User: The target is a MarR family transcriptional regulator from Pseudomonadota. Where does this 82-residue minibinder sit on it?

Target: MLVSYVVLGNNAVTNRYIEKVYGMPVHAWSTLFAISMFPGIRAKEIKQLFPRPQNTISRAASLLDARGLIRQETSPTDAREKRLYITDKGAEILAEIRATSLERQEELFAPLDEAERETFFRLARKIADGPQLLTSRAMDPAGAETRERRDASA

Starting binder: MPEEFKERFKKVAEVLEKYSDDPERVKKALMRLRRFALDLVMNNPDAEEAKEDFNEAVEKVIELLENGEIEKALELLKKLAQ

In silico complex, binder last:
Amino acid sequence: MLVSYVVLGNNAVTNRYIEKVYGMPVHAWSTLFAISMFPGIRAKEIKQLFPRPQNTISRAASLLDARGLIRQETSPTDAREKRLYITDKGAEILAEIRATSLERQEELFAPLDEAERETFFRLARKIADGPQLLTSRAMDPAGAETRERRDASA
Amino acid sequence: MPEEFKERFKKVAEVLEKYSDDPERVKKALMRLRRFALDLVMNNPDAEEAKEDFNEAVEKVIELLENGEIEKALELLKKLAQ
Repeated sequence: MLVSYVVLGNNAVTNRYIEKVYGMPVHAWSTLFAISMFPGIRAKEIKQLFPRPQNTISRAASLLDARGLIRQETSPTDAREKRLYITDKGAEILAEIRATSLERQEELFAPLDEAERETFFRLARKIADGPQLLTSRAMDPAGAETRERRDASA
Repeated sequence: MPEEFKERFKKVAEVLEKYSDDPERVKKALMRLRRFALDLVMNNPDAEEAKEDFNEAVEKVIELLENGEIEKALELLKKLAQ
């Protein structure tokens, strides 16, 4: 609940700004950043960086391409998957958003001193690196079905 | 190559040694490494210069894995971990 509130609160501010100023939904801007970071990345690989449906990412890539912010190339060895590259125009827009995001980060974490920020990010990284982030035994629908059958049999 | 990347390459090498017959698991470990690099570079402009070397290294490992050259991929990962 508390961690979710922090994330949703910041996202509400950040997403409203990006959408209002750049006409870009949140999943398009994060897709643009991933493409800038990893030239030649494919949509399925971006899904592994941001756990979103692949159709959402494919639509974001199409939007970015239509606006001239990225270009898409068909791989010579796999014609079914396109490799994604940022354009000069896309890089300029992303640099503006990144600069503003750094200012927002200072604002968001102002209640924390340097040592507290270091600890916060270290602990967040520890959680993020584990397999339990994206998989669960406690909230696995298959496990709930098994417990339900066992209780009914008893 | 920043020290943080070297430790991450070491972990990927360990996954490849243990799961050499499961290339999808190794590719997932590489994507976690890419996620780590994304987080490091996003808010640290000083880390930007390592981006190109990191990307070249990861793409080479992926290429070797896709060609079935598991020993070469492991050798490269261990070199990157040093």

Advisor: On a largely helical surface, where the target's Phe33, Met37, Phe38 and Leu49 lie among polar residues such as Gln48, Arg98, Arg125 and Asp129. The binder presents mainly its second and third helices. All structures and binding outcomes here are computed predictions, not measurements. Each variant is built from, and compared with, the best design so far, the incumbent.

User: What happens with tryptophan in place of the binder's Arg8 and serine in place of Arg35?

Advisor: The variant ranks far worse, with no reliable pose. In the starting design, Arg8 forms a salt bridge with target Asp129, while Arg35 lies against target Leu49 and hydrogen-bonds to its backbone. Losing either could be responsible.

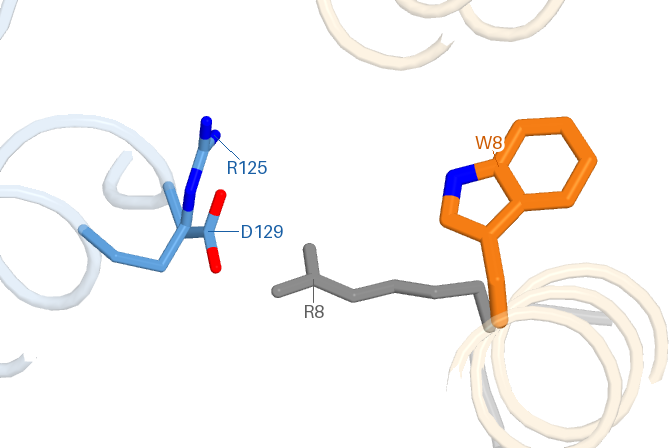
Tryptophan in place of Arg8, laid onto the earlier pose near target Arg125 and Asp129, with old side chains gray, new ones orange and target residues blue. Dashes in these pictures mark polar contacts in a single prediction; the text counts only contacts that most of the models share.

User: And alanine in place of Met31, with leucine in place of Phe36?

Advisor: Binding is predicted to weaken. Met31 rests on target Gln48 and Phe36 on target Arg125, and the smaller side chains give up most of that packing. The pose shifts, breaking the salt bridge from binder Glu48 to target Arg98.

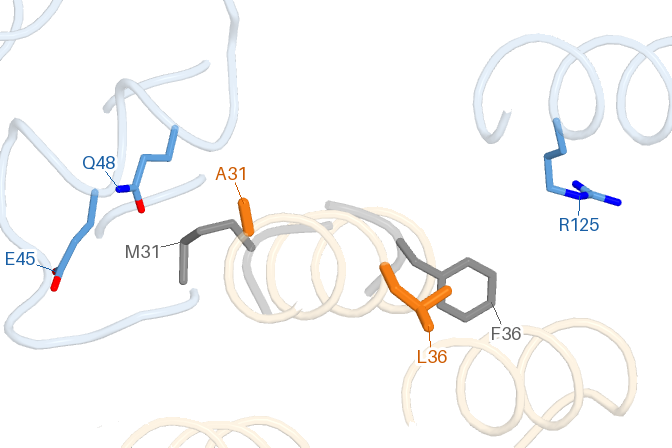
The replacements at 31 and 36, with target Glu45, Gln48 and Arg125.

User: What about glutamine in place of Arg32 and serine in place of Asn55?

Advisor: This ranks far worse, and its placement is uncertain. Arg32 only grazes the target around Asp129, whereas Asn55 hydrogen-bonds to the backbone of target Met37 and packs against target Phe38. Serine may be too short, though the lost charge could also matter.

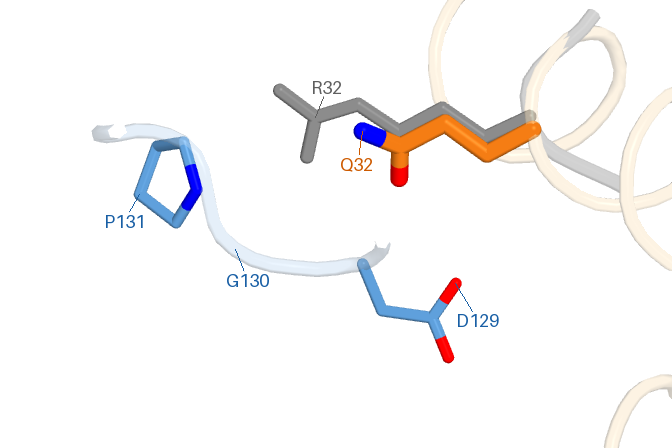
Glutamine in place of Arg32, beside target Asp129, Gly130 and Pro131.

User: Valine in place of Arg8 and glutamine in place of Ala37?

Advisor: The pair is predicted to be very damaging, leaving no dependable pose. Valine cannot form the salt bridge to target Asp129. Ala37 just brushes target Met37, where a larger polar group may fit poorly.

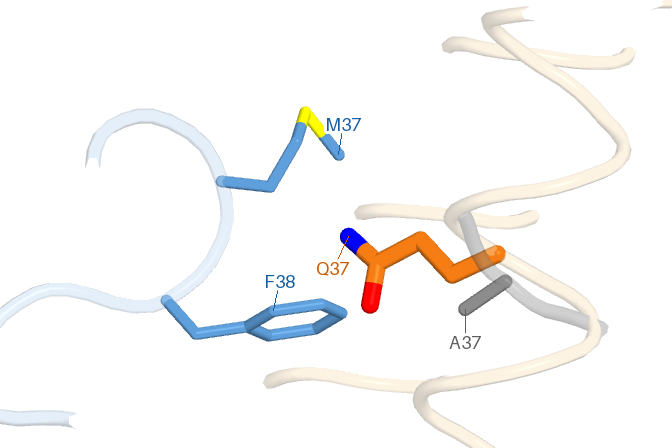
Glutamine in place of Ala37, near target Met37 and Phe38.

User: Phenylalanine in place of Lys27 and glutamate in place of Asn43?

Advisor: This variant is predicted to bind more tightly and becomes the incumbent. Lys27 has no lasting contact, but the phenylalanine ring lies against target Lys44, Glu45 and Gln48, whose chains offer carbon surface despite their polar tips. Asn43 skims target Leu102 and Gln105, while Glu43 packs against target Phe121. The added packing at either end of the second helix may explain the gain.

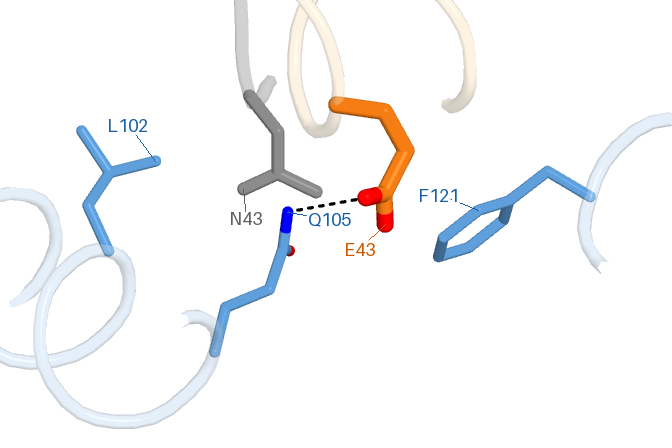
Glutamate in place of Asn43, with target Leu102, Gln105 and Phe121.

User: How about tyrosine in place of Phe36, glycine in place of Met42 and glycine in place of Lys51?

Advisor: The variant ranks better, so all three are carried forward. Tyr36 keeps a ring against target Arg125. The glycines surrender Met42's packing on target Phe33, and Lys51's contacts with target Met37 and the Ser36 backbone. However, binder Val41 now reaches target Phe33, and binder Glu43 gains a backbone hydrogen bond with target Gln105. Removing bulk perhaps lets the helices settle closer.

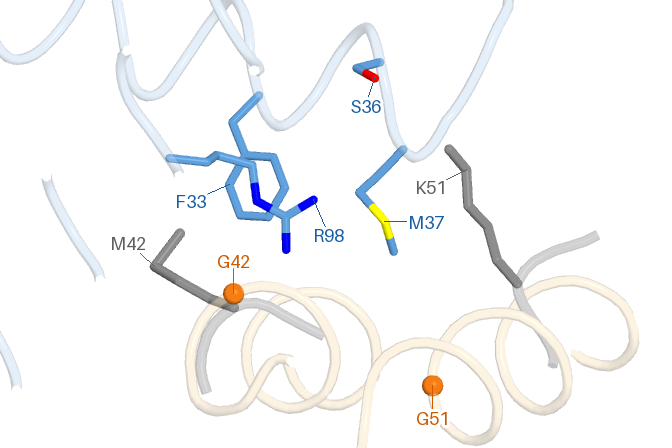
Glycines in place of Met42 and Lys51, near target Phe33, Ser36, Met37 and Arg98.

User: Lysine in place of Phe27, methionine in place of Gly42 and asparagine in place of Glu43?

Advisor: Binding is predicted to be much weaker. Met42 regains target Phe33, but Lys27 loses the ring's packing on target Glu45 and Gln48, and Asn43 loses the hydrogen bond with target Gln105. Binder Arg35 and Glu66 also lose polar contacts, so the effect spreads beyond the replaced positions.

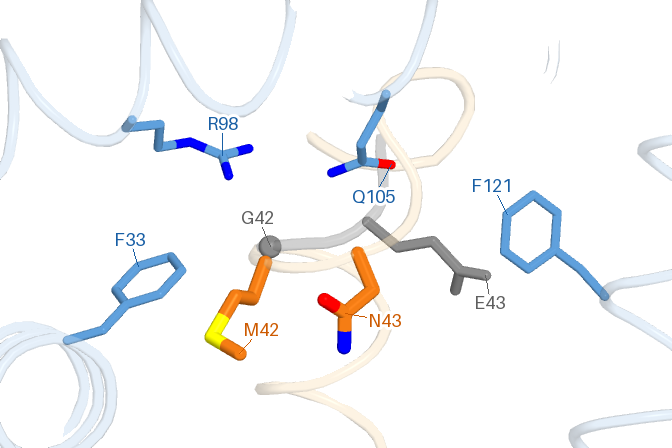
The replacements at 42 and 43, with target Phe33, Arg98, Gln105 and Phe121.

User: Lysine in place of Glu52 and glutamate in place of Leu76?

Advisor: These are predicted to be tolerated, ranking about level with the incumbent, which stays. Neither position holds a contact with the target before or after, which probably explains why so little changes.

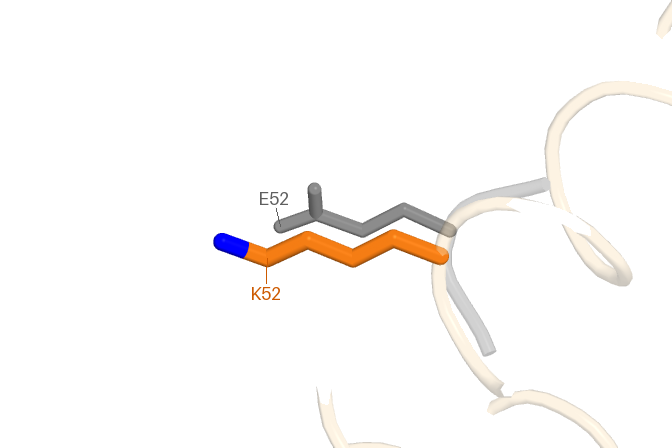
Lysine in place of Glu52, with no target residue close enough to draw.

User: Alanine in place of Glu49, valine in place of Ile62 and aspartate in place of Glu66?

Advisor: The result ranks far worse. Glu66 forms salt bridges with target Arg42 and Arg83, and the shorter aspartate keeps only the latter. Positions 49 and 62 stay clear of the target but could affect the binder's own fold, so the blame cannot be assigned.

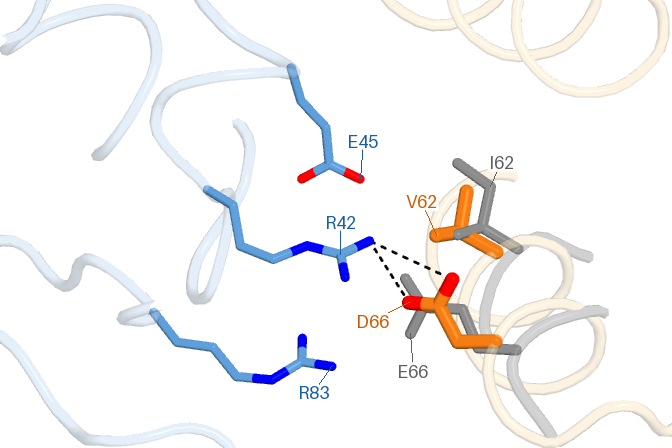
The replacements at 62 and 66, with target Arg42, Glu45 and Arg83.

User: Isoleucine in place of Ala37 and tyrosine in place of Leu64?

Advisor: This variant is predicted to bind more weakly. Ile37 packs against target Phe38, which alanine hardly reaches, while binder Asn55 loses its packing on target Met37. Position 64 makes no steady contact with either side chain. The contacts leave the decline largely unexplained.

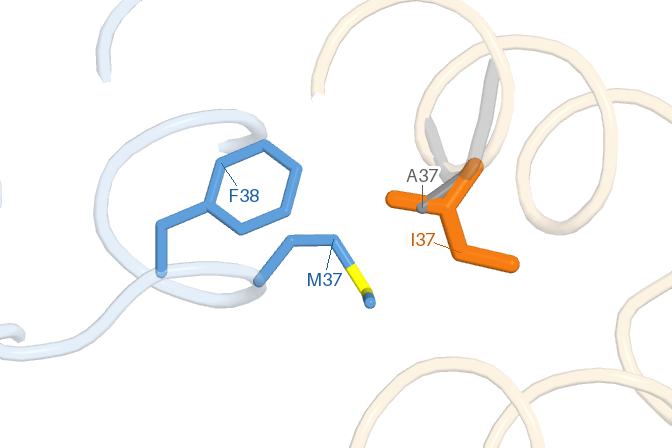
Isoleucine in place of Ala37, beside target Met37 and Phe38.

User: Threonine in place of Met31, histidine in place of Arg34 and glutamine in place of Ala37?

Advisor: The combination ranks far worse and yields no trustworthy pose. Met31 covers target Glu45 and Gln48, while Arg34 lies on target Phe38 and Ile41 and pairs with the charge of Glu45. The shorter replacements probably cannot do the same. Gln37 is also under suspicion, having appeared in an earlier variant with no reliable pose.

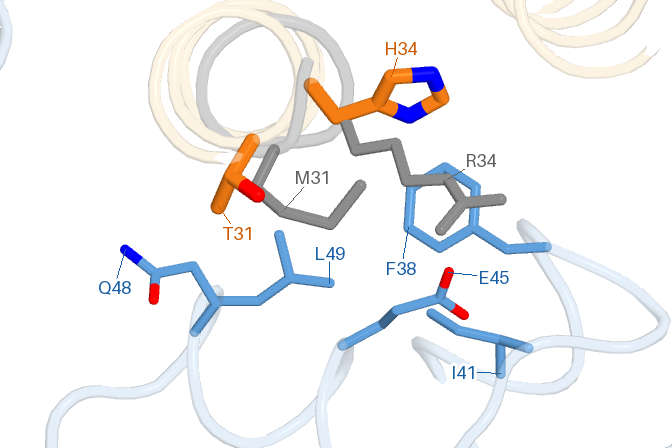
The replacements at 31 and 34, laid onto the earlier pose near target Phe38, Ile41, Glu45, Gln48 and Leu49.

User: Isoleucine in place of Leu33, phenylalanine in place of Tyr36 and aspartate in place of Glu66?

Advisor: They are predicted to weaken binding sharply. Position 33 stays off the target, and Phe36 still rests on target Arg125. Asp66 keeps the bridge to target Arg42 but loses Arg83, and binder Glu43 loses its hydrogen bond with target Gln105. These modest changes do not readily explain so large a drop.

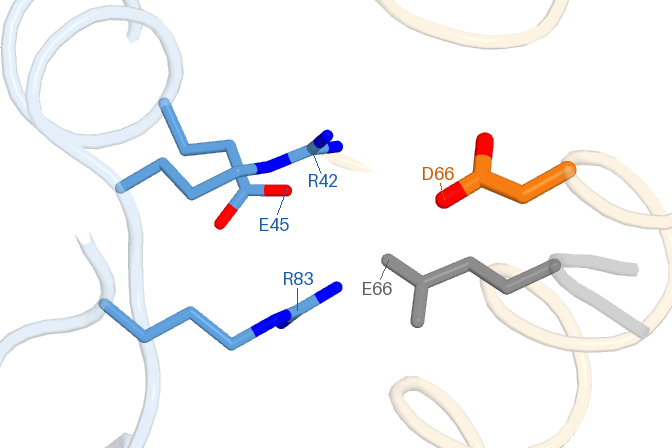
Aspartate in place of Glu66, with target Arg42, Glu45 and Arg83.

User: Glutamine in place of Arg8, threonine in place of Leu38 and leucine in place of Asn55?

Advisor: This ranks far worse, without a credible pose. Leu38 nestles among target Phe33, Met37, Phe38 and Phe50, an oily pocket that a small polar threonine would probably fill badly. The other replacements remove the charge facing target Asp129 and the side-chain amide facing the target Met37 backbone.

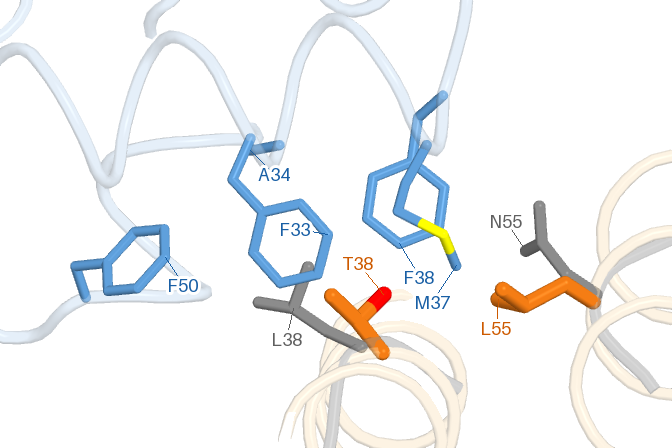
The replacements at 38 and 55, laid onto the earlier pose near target Phe33, Ala34, Met37, Phe38 and Phe50.

User: Lysine in place of Glu4, tyrosine in place of Phe27 and histidine in place of Glu59?

Advisor: Much weaker binding is predicted. Lys4 turns a repulsion from target Asp129 into a salt bridge. Tyr27 hydrogen-bonds to target Glu45 but leaves Gln48, and His59 packs on target Met37 and Phe38, where glutamate makes little contact. Yet the pose shifts, separating binder Arg8 from target Asp129 and binder Leu38 from target Phe33. The new contacts seem to come at the expense of more valuable ones.

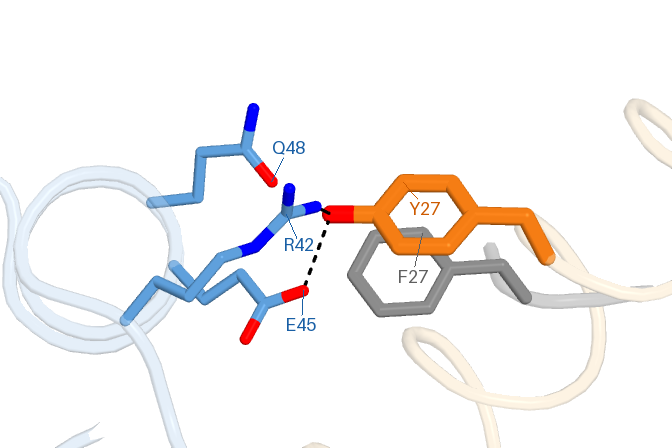
Tyrosine in place of Phe27, with the old binder laid onto the new pose near target Arg42, Glu45 and Gln48.

User: Isoleucine in place of Ala37, glutamate in place of Asp46 and lysine in place of Glu52?

Advisor: This set is predicted to be advantageous and gives a new incumbent. Ile37 again reaches target Phe38, and position 46 stays off the target. Lys52 now packs against target Met37, as does binder Glu48, although binder Glu43 and Asn55 lose hydrogen bonds. Neither Ile37 nor Lys52 improves the ranking in its earlier pairing, so the benefit appears to depend on context.

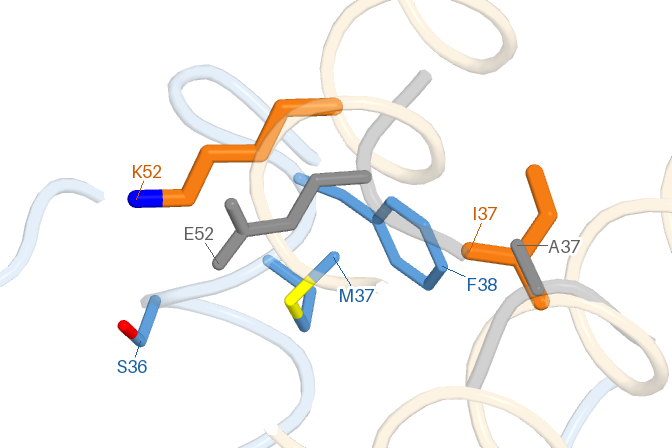
The replacements at 37 and 52, with target Ser36, Met37 and Phe38.

User: Glycine in place of Ala57, aspartate in place of Glu66 and phenylalanine in place of Ile70?

Advisor: The ranking is about unchanged, and the incumbent stays. Glu66 now bridges target Arg42 and Lys44, while aspartate retains only Arg42. Positions 57 and 70 remain out of contact. Asp66 is thus tolerated here, which cautions against blaming it alone for the earlier drops.

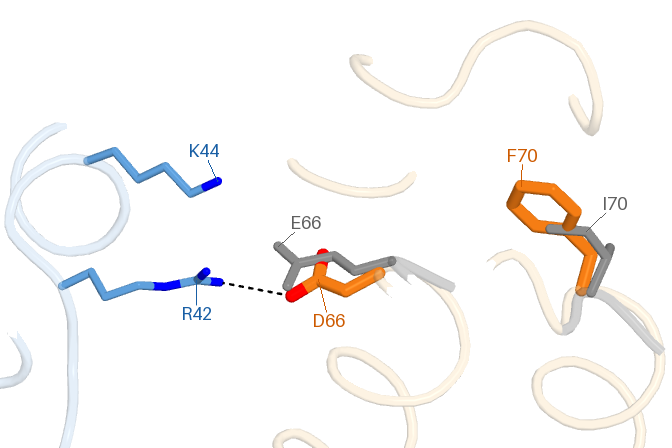
The replacements at 66 and 70, with target Arg42 and Lys44.

User: Glutamine in place of Arg34 and histidine in place of Glu66?

Advisor: The variant ranks worse. Gln34 still packs on target Phe38 but loses the salt bridge to target Glu45, and His66 lets go of target Arg42 and Lys44. Giving up these complementary charges is a plausible cause.

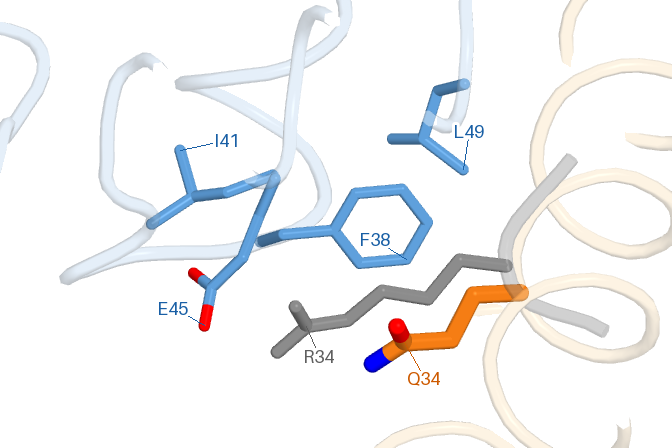
Glutamine in place of Arg34, near target Phe38, Ile41, Glu45 and Leu49.

User: Leucine in place of Phe27, alanine in place of Asp39 and leucine in place of Glu43?

Advisor: These are predicted to weaken binding greatly. Leu27 loses the packing on target Glu45 and Gln48, and Ala39 abandons both packing and a salt bridge with target Arg125. Leu43 still meets target Phe121, making the other two the likelier causes.

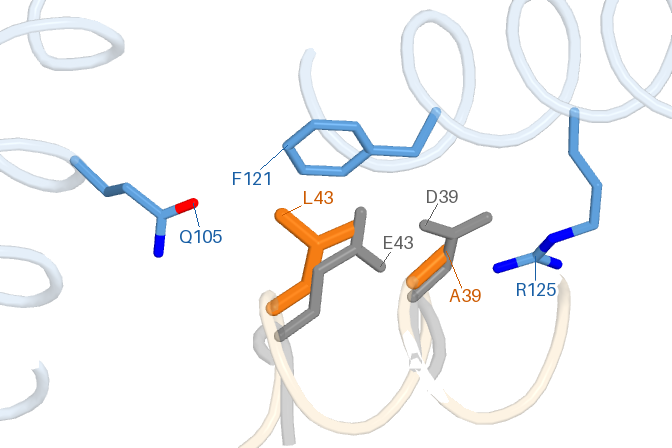
The replacements at 39 and 43, with target Gln105, Phe121 and Arg125.

User: Which design comes out best overall?

Advisor: The incumbent carrying Phe27, Tyr36, Ile37, Gly42, Glu43, Glu46, Gly51 and Lys52. It ranks far better than the start, and its interface is predicted with confidence.

Final binder: MPEEFKERFKKVAEVLEKYSDDPERVFKALMRLRRYILDLVGENPEAEEAGKDFNEAVEKVIELLENGEIEKALELLKKLAQ

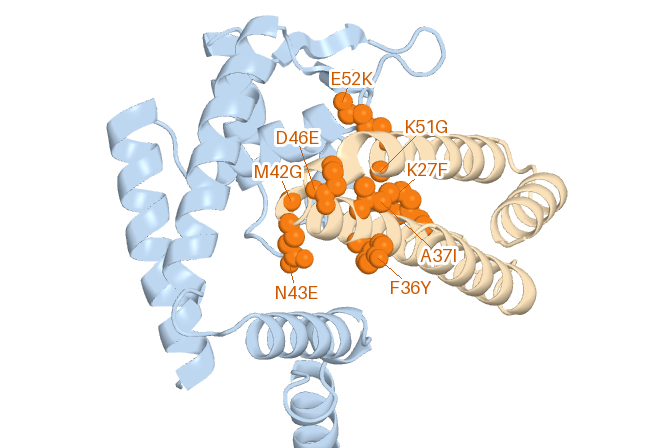
The whole final complex, with the target pale blue, the binder pale orange and side chains that differ from the start as orange spheres.

User: So what does this target want from a binder?

Advisor: The predictions favor a helix with a hydrophobic center. Binder Leu38, Ile37 and Val41 cover the target patch around Phe33, Met37 and Phe38. Phe27 and Met31 lie across target Glu45 and Gln48, a ring at 36 rests on target Arg125, and Glu43 meets target Phe121. Glycines at 42 and 51 suit this arrangement, as does Lys52 beside target Met37.

Around that center, the predictions favor complementary charges: binder Arg8 for target Asp129, Arg34 for target Glu45, Asp39 for target Arg125, Glu48 for target Arg98, and an acid at 66 for target Arg42. Binder Arg32 and Arg35 hydrogen-bond to the target backbone, and Asn55 packs on target Phe38.

They disfavor variants that strip those charges, shrink residues 31, 36 or 38, put glutamine at 37, or replace Phe27 or Asn55, and added contacts need not help if the pose shifts. Because every variant combines replacements, these preferences for individual positions remain inferences.